Supplementary Note: Sequential Edits to an Antibody Fv Against a Secreted Protein

Target, secreted protein: MTKLHTLMLTGCLLALSPLASAETVNLTNSADGANRDAGIAAVKKKLQDACTDRKGSPDAASFEVVFEKTSENPNVPKPYYVDGKMKCELPG

Starting binder, an antibody Fv with heavy chain (HC) and light chain (LC), each numbered sequentially from its first residue: VH: QVQLQQSGAELVRPGTSVKVSCKASGYFSNLPGLEWIKQRPGQGLEWIGVIYLRYGYTNYNEKFRVKATLTADKSSSTAYMQLSSLTSDDSAVYFCARLPGNYWGQGTLVTVSA VL: DIVMTQAAPSVPVTPGESVSISCRSSKSVLNKNGSADLFWFLQRPGQSPQVLIYRGSKRFSGVPDRFSGSGSGTAFTLRISRVEAEDVGVYYCMQLLQYPYTFGSGTRLEIK

The two are predicted to dock like this:
């Protein structure tokens, strides 16, 4: 069915109303940290903030590390790099 | 979202140098590094190296250490790659990219021709 | 250097059929956390490469579920089920475990 039609519903106006349906998107971002835990915490916060800034509900359990590495350069104060992704449920 | 715009095609003579640019839009400072990749016509991909704009350092594939020089201008959000002592083997499309994601420039064709 | 080998330079396929593309690394591409730093890219004709698979087996956002990746620390397979015309291009594996980052030689998918 693609949605939503609506063909078996009780009111004709429902055929024109966009349902306020959740839309799940994958957000991605990166962060640096002093170590892995700090890097992960930083990227999680960026993803959660980006989701709530869009009025969405972040799915923290969906967080995944896409890529991570440690810089060998001694002049880098936050040597642990993390790319992460997290699902964000947006209001329709 | 970052978008990478590269300079246009170059037709150059052997023994000269060329400089390719890659301008980032969006928040360029969030990139961990900007990678450069070579692709000769009909052939595969070779990683040239990376420049880390925030920290000001580079790492090169040893194969390209003498050939390529990576620089950047933070004020214009632009990274550069200079290729020196050009030969026909340097004729290729050169990409800038943020690996491993989906941020690739459109490529710059460099043709080295007598 | 980690050498990435894609033994098949091309694979012909009939639309609607399935195909597998193989990649082998000269040493393990598992990072210290046990995740593979192995990625699959597709380059369609005239386009820049795009990522399909990360960590050897995970689909990137927006990639159809007919693409799947599997493998171990040195041997990886990209499977494409129900091949469509838009799948034409060159498929590269790539390791991002250590510098220099290296690509496989590529496998061209051709519709017959």

All structures and outcomes here are computed; none of these binders has been made or tested, and every effect on binding is a prediction.

Trial 1. Flagging HC Y27P, HC P100L and LC L96F, made together in the starting design — probably much looser than the best design so far, which stays the starting design. Before the edits, HC Tyr27 in CDR-H1 only grazes target Asn29, while HC Pro100 in CDR-H3 and LC Leu96 in CDR-L3 both rest against target Phe67. The variant has no reliable modelled placement, so its new contacts cannot be described. Two of the edits alter the nonpolar surroundings of Phe67, which may matter, but the loss cannot be assigned to any one of the three.

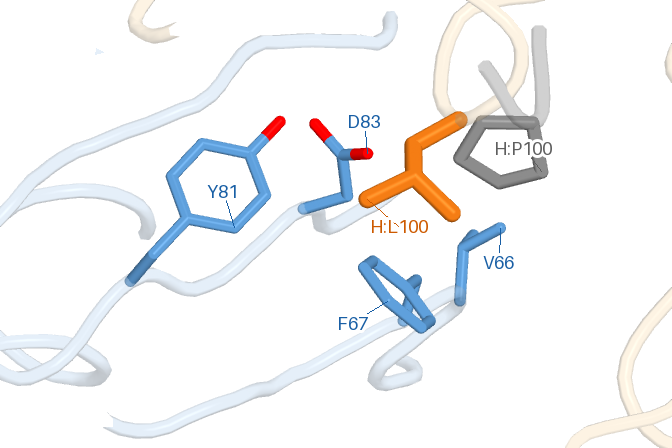
Close-up of HC P100L laid onto the earlier design's pose, with the old side chain in gray, the new one in orange and target Val66, Phe67, Tyr81 and Asp83 in blue. The close-ups each come from a single predicted structure, whose polar contacts are dashed; only those that persist from model to model count as bonds in the text.

Trial 2. Predicted effect of LC N33F in the binder — strengthens binding to the target. The edit is carried forward. LC Asn33, in CDR-L1, hydrogen-bonds to target Glu68. Phe33 gives up that bond and lies instead against target Arg36, Glu68 and Tyr80; elsewhere, HC Tyr57 loses its contact with target Asn73. The likely reason is that a large aromatic side chain covers more of this patch, which includes an aromatic residue, than a small polar one does.

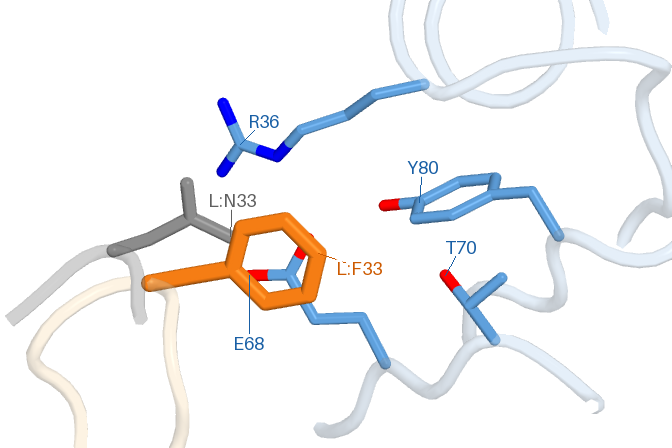
Close-up of LC N33F with target Arg36, Glu68, Thr70 and Tyr80.

Trial 3. The LC Y54W variant is set against the best design so far, and its predicted binding to the target is found to be inferior. The edit is dropped. LC Tyr54, a framework residue beside CDR-L2, hydrogen-bonds to target Glu64 and rests on target Val66. Trp54 keeps Val66 and adds target Lys85, but loses the bond to Glu64. HC Tyr57 regains target Asn73, and LC Lys58 forms a salt bridge with Glu64. These gains apparently do not make up for the lost hydrogen bond.

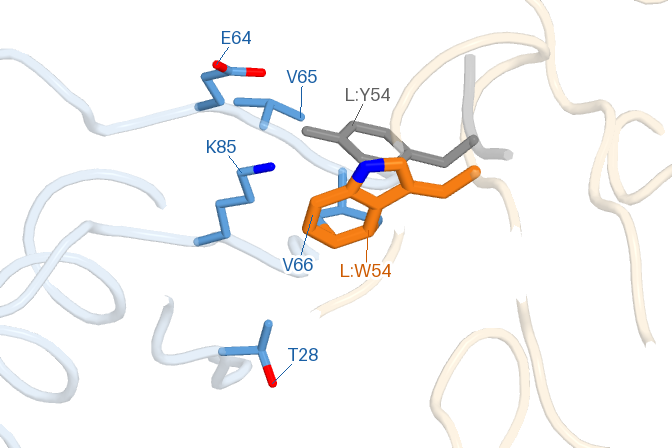
Close-up of LC Y54W with target Thr28, Glu64, Val65, Val66 and Lys85.

Trial 4. It seems that HC P32S, LC F33D and LC F60W, when placed together in the best design so far, are predicted to be strongly unfavorable to binding. None is kept. HC Pro32, in CDR-H1, sits against target Tyr81; LC Phe33 covers target Arg36, Glu68 and Tyr80; LC Phe60, in CDR-L2, touches target Val66 only lightly. No dependable placement emerges for the variant. An acidic Asp33 near Glu68 would plausibly be repelled, but the trial does not separate the three edits.

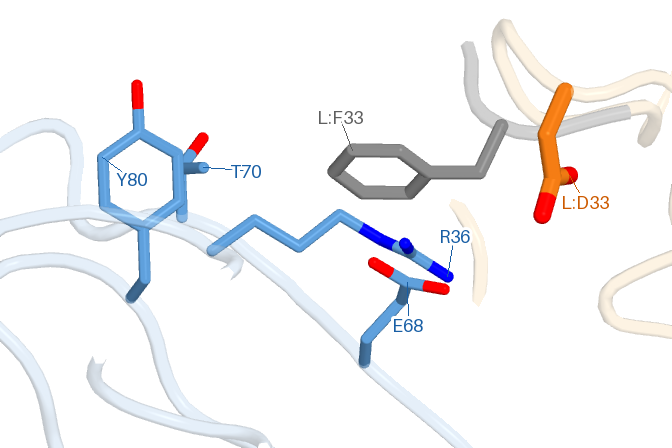
Close-up of LC F33D with target Arg36, Glu68, Thr70 and Tyr80.

Trial 5. All told, the variant with HC P32I, LC F33Y and LC Y54I is predicted to bind the target much more weakly. The best design so far is unchanged. The edits replace HC Pro32 at target Tyr81, LC Phe33 at target Arg36, Glu68 and Tyr80, and LC Tyr54 at target Glu64 and Val66. Again the modelled placement is too uncertain to read. The side chain of Ile54 cannot hydrogen-bond to Glu64, which may contribute; whether Tyr33 by itself would be tolerated remains open.

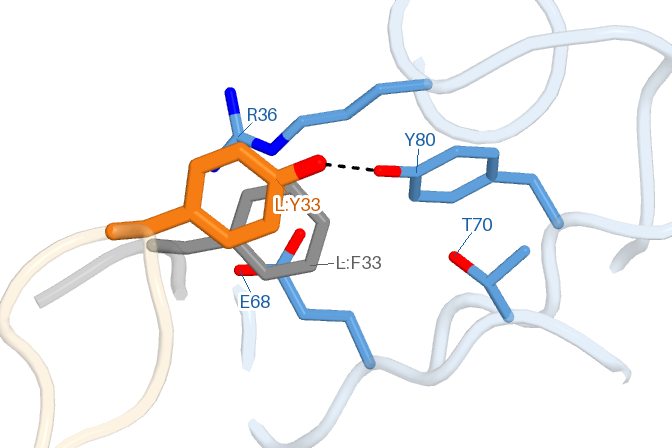
Close-up of LC F33Y with target Arg36, Glu68, Thr70 and Tyr80.

Trial 6. Judged against the best design so far, HC S29T, HC Y103I and LC F33L together confer diminished predicted binding to the target. They are not kept. HC Tyr103, in CDR-H3, loses its hydrogen bond to target Thr28 on becoming Ile, and LC Leu33 keeps only target Arg36 of the three residues Phe33 covers. HC residue 29 has no lasting contact in either form. New contacts from HC Tyr57 to target Asn73 and from LC Ser61 to target Asn26 do not offset this. The smaller, non-aromatic Leu33 and the nonpolar Ile103 both fit the result, in unknown shares.

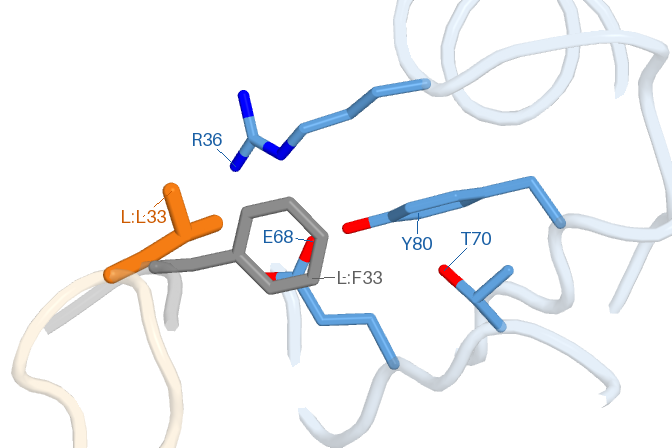
Close-up of LC F33L with target Arg36, Glu68, Thr70 and Tyr80.

Trial 7. Flagging HC P32Y and HC G33L, made together — probably tighter than the best design so far. Both are carried forward. HC Pro32 touches only target Tyr81, and HC Gly33 has no lasting contact. Tyr32 reaches target Ser30, Ala31, Asp32 and Tyr81 and hydrogen-bonds to target Lys46, while Leu33 adds nonpolar contact with Tyr81. The larger side chains probably help by covering more of the target, though the pair is not separated.

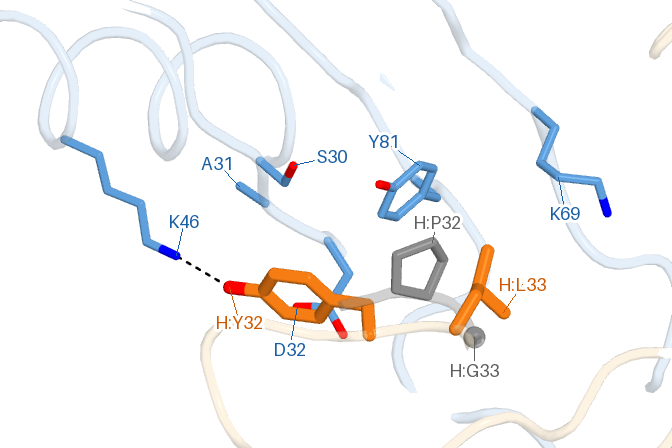
Close-up of HC P32Y and HC G33L with target Ser30, Ala31, Asp32, Lys46, Lys69 and Tyr81.

Trial 8. Predicted effect of HC Y52D, HC R54D and LC K32I in the binder — greatly weakens binding to the target. The best design so far stands. In CDR-H2, HC Tyr52 loses its light contact with target Lys69 and Ser71, and HC Arg54 exchanges a salt bridge with target Asp32 for an Asp close to that same acid. LC residue 32 touches nothing before or after. The binder also shifts on the target: HC Asn59 and LC Tyr99 now reach target Glu72, but HC Tyr32 loses Lys46 and HC Arg98 loses Ser30. Repulsion between Asp54 and Asp32 is a likely contributor.

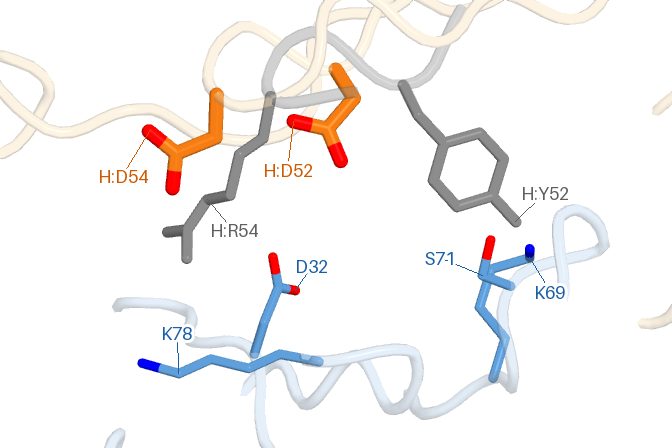
Close-up of HC Y52D and HC R54D with target Asp32, Lys69, Ser71 and Lys78.

Trial 9. The variant with HC P100E and LC Y101Q is set against the best design so far, and its predicted binding to the target is found to be inferior. Neither edit is kept. HC Glu100 still rests on target Phe67, as Pro100 does, but now lies near target Asp83. LC Tyr101, in CDR-L3, lightly touches target Phe67 and Lys69; Gln101 keeps only Phe67. The backbone of LC Leu97 gains a hydrogen bond to Lys69, while LC Tyr99 loses one. Like charges at Glu100 and Asp83 may account for part of the loss.

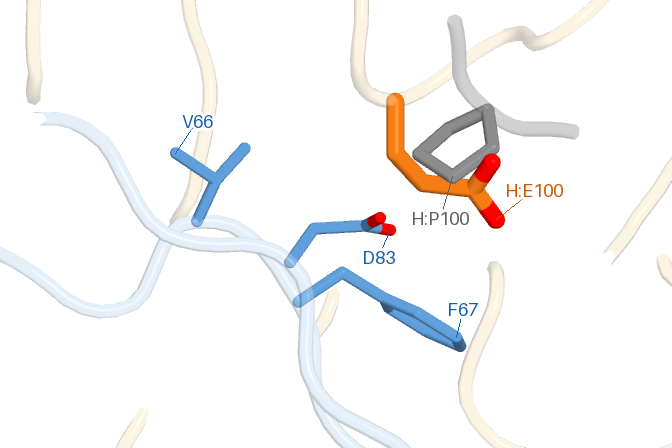
Close-up of HC P100E with target Val66, Phe67 and Asp83.

Trial 10. It seems that HC R54K, when placed in the best design so far, is predicted to be inconsequential for binding. The design keeps Arg54. Both side chains form a salt bridge with target Asp32, and both lie near the like-charged target Lys78. Retaining the positive charge probably explains why so little changes.

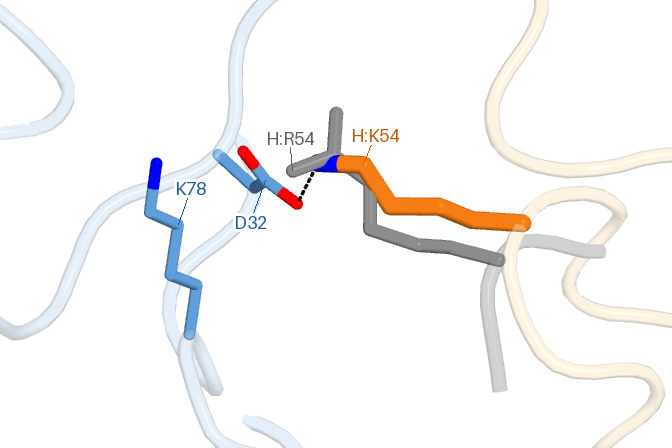
Close-up of HC R54K with target Asp32 and Lys78.

Trial 11. All told, the LC R55E variant is predicted to bind the target no differently. The design keeps Arg55. The Arg side chain, in CDR-L2, hydrogen-bonds to the backbone of target Val65; Glu55 only brushes target Val65 and Val66. The lost bond would suggest some weakening, so it is perhaps worth little here.

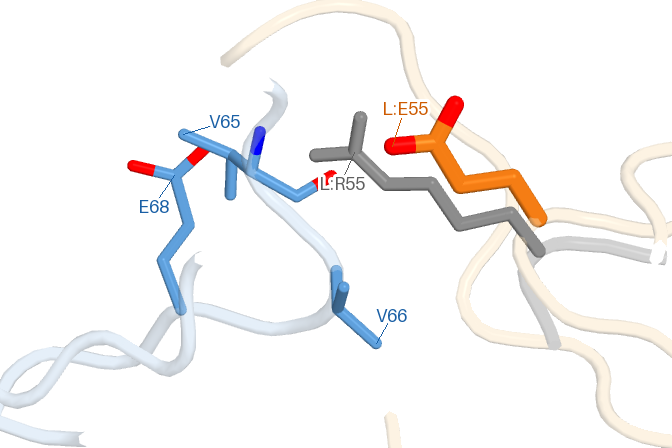
Close-up of LC R55E with target Val65, Val66 and Glu68.

Trial 12. Judged against the best design so far, HC L31D, HC L99T and LC L30V together confer improved predicted binding to the target. All three are carried forward. HC Leu31, in CDR-H1, has no lasting contact. Asp31 forms a salt bridge with target Lys46, hydrogen-bonds to the backbone of target Asp32 and touches target Ala31, despite lying near the acidic side chain of Asp32. HC residue 99 gives up a faint touch on target Asp83, and LC residue 30 contacts nothing in either form. HC Ser29 also gains a hydrogen bond to Lys46, HC Tyr103 gains one to the backbone of target Thr28, and HC Pro100 meets Asp83, while HC Tyr32 loses Asp32. The new charge pairing with Lys46 is the likeliest reason, but L31D is not tested alone.

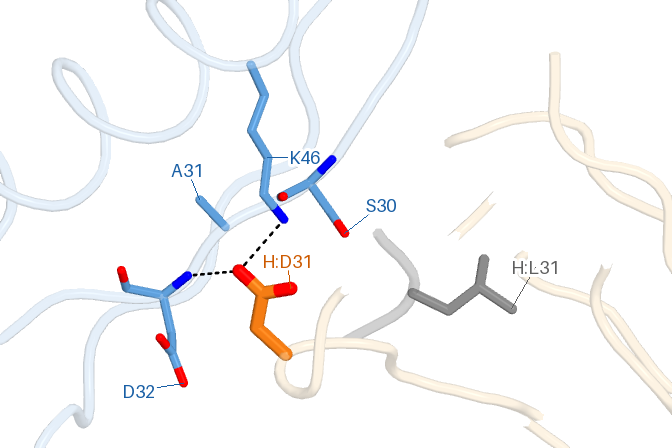
Close-up of HC L31D, with the old binder laid onto the new pose, and target Ser30, Ala31, Asp32 and Lys46.

Trial 13. Flagging HC Y27H, HC R54Y and LC F39H, made together — probably much looser than the best design so far, which is retained. HC His27 loses faint touches on target Asn29 and Lys46. HC Tyr54 loses the salt bridge with target Asp32. LC Phe39, in CDR-L1, rests on target Val66 and Phe67, whereas His39 only skims Val66. HC Asn102 gains a hydrogen bond to target Asp83, but HC Tyr55, LC Phe60 and LC Tyr99 each lose a contact. Losing a charge pair and nonpolar contact at once fits the size of the drop, without dividing the blame.

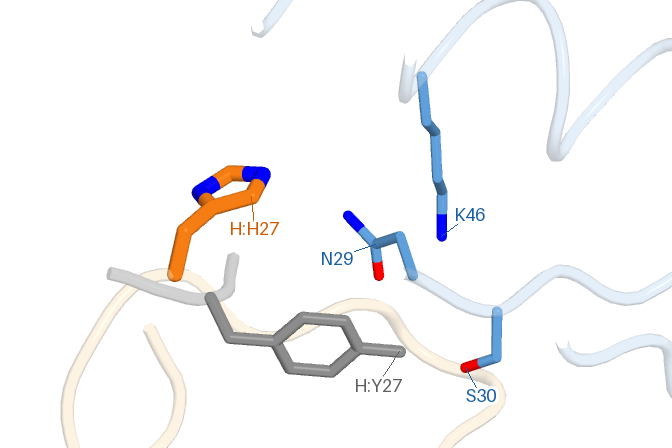
Close-up of HC Y27H with target Asn29, Ser30 and Lys46.

Trial 14. Predicted effect of HC R54K in the binder — strengthens binding to the target. The edit, tried earlier in a different background, is now carried forward. Lys54 keeps the salt bridge with target Asp32 and remains near target Lys78, though it touches Asp32 less broadly than Arg54. Around it, HC Tyr27 settles on target Asn29, the backbone of HC Asp31 hydrogen-bonds to target Ser30, and HC Tyr52 meets target Tyr81; HC Tyr55 loses its bond to the backbone of Lys78. The benefit may come from these neighbors, since the direct contacts at position 54 do not explain it.

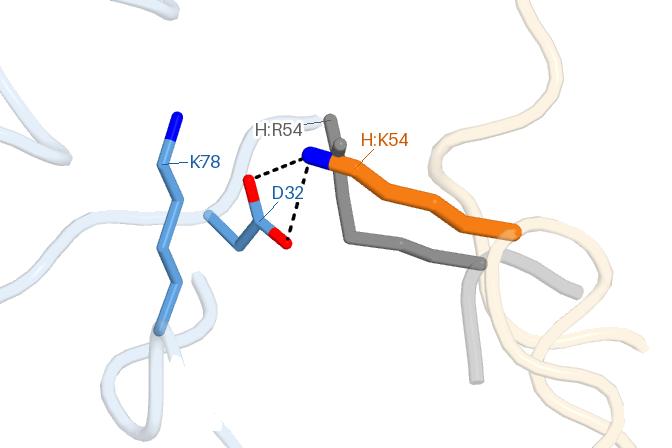
Close-up of HC R54K in the later background with target Asp32 and Lys78.

Trial 15. The variant with HC D31L and HC K54Q is set against the best design so far, and its predicted binding to the target is found to be inferior. Neither edit is kept. Leu31 has none of Asp31's contacts, including the salt bridge with target Lys46, and Gln54 only grazes target Asp32, where Lys54 forms a salt bridge. HC Leu33 and HC Tyr52 also lose contacts with target Tyr81, while HC Tyr57 gains target Asn75. Replacing two charged side chains with uncharged ones probably costs both pairings.

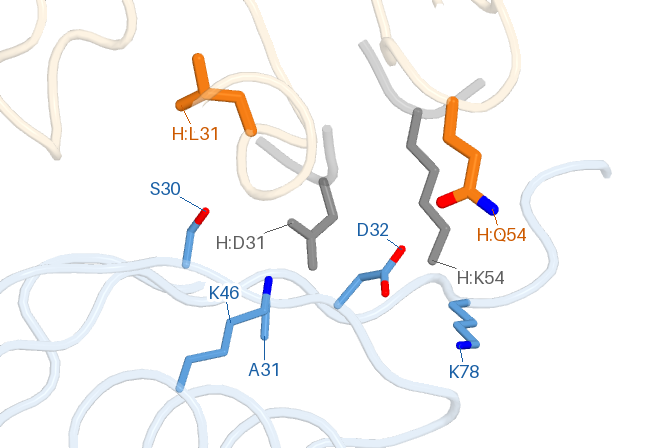
Close-up of HC D31L and HC K54Q with target Ser30, Ala31, Asp32, Lys46 and Lys78.

The overall best is the design from trial 14, predicted to bind far better than the starting design. It carries HC L31D, P32Y, G33L, R54K and L99T, and LC L30V and N33F: VH: QVQLQQSGAELVRPGTSVKVSCKASGYFSNDYLLEWIKQRPGQGLEWIGVIYLKYGYTNYNEKFRVKATLTADKSSSTAYMQLSSLTSDDSAVYFCARTPGNYWGQGTLVTVSA VL: DIVMTQAAPSVPVTPGESVSISCRSSKSVVNKFGSADLFWFLQRPGQSPQVLIYRGSKRFSGVPDRFSGSGSGTAFTLRISRVEAEDVGVYYCMQLLQYPYTFGSGTRLEIK

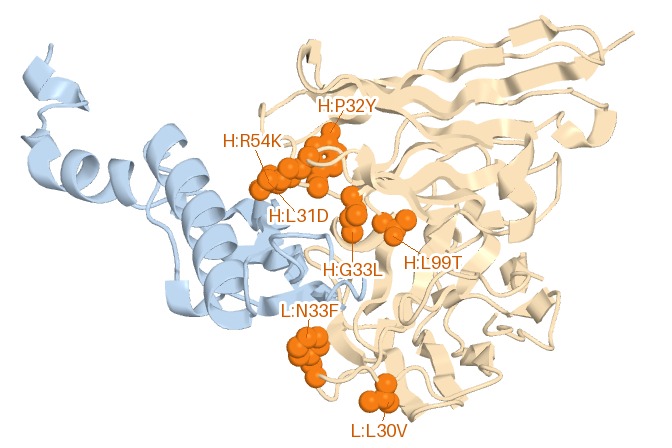
The whole final complex, with the target in pale blue, the binder in pale orange and the side chains that differ from the start as orange spheres.

What the predictions favor against this target is a charge-matched heavy chain and a largely aromatic and nonpolar light chain. At HC 54, a positive side chain suits target Asp32: Lys and Arg both pair with it, Lys gaining an edge only in the later background, while Asp, Tyr and Gln appear only in weaker variants. At HC 31, Asp pairs with target Lys46 and is favored over Leu, though always alongside other edits. At HC 33, Leu supplies nonpolar contact with target Tyr81; Tyr32 arrives with it, so their shares are unknown. At LC 33, Phe is the best-supported choice, improving on Asn by itself; Leu, Asp and Tyr occur only in weaker combinations. At LC 54, Tyr is favored over Trp, seemingly for its bond to target Glu64. Near target Phe67, HC Pro100, LC Phe39 and LC Leu96 are best left nonpolar, with less certainty because their replacements were never tested alone. LC 55 appears tolerant. The main things to avoid are acidic side chains near target Asp32, Glu68 or Asp83 that gain no compensating partner, and the loss of several established contacts at once.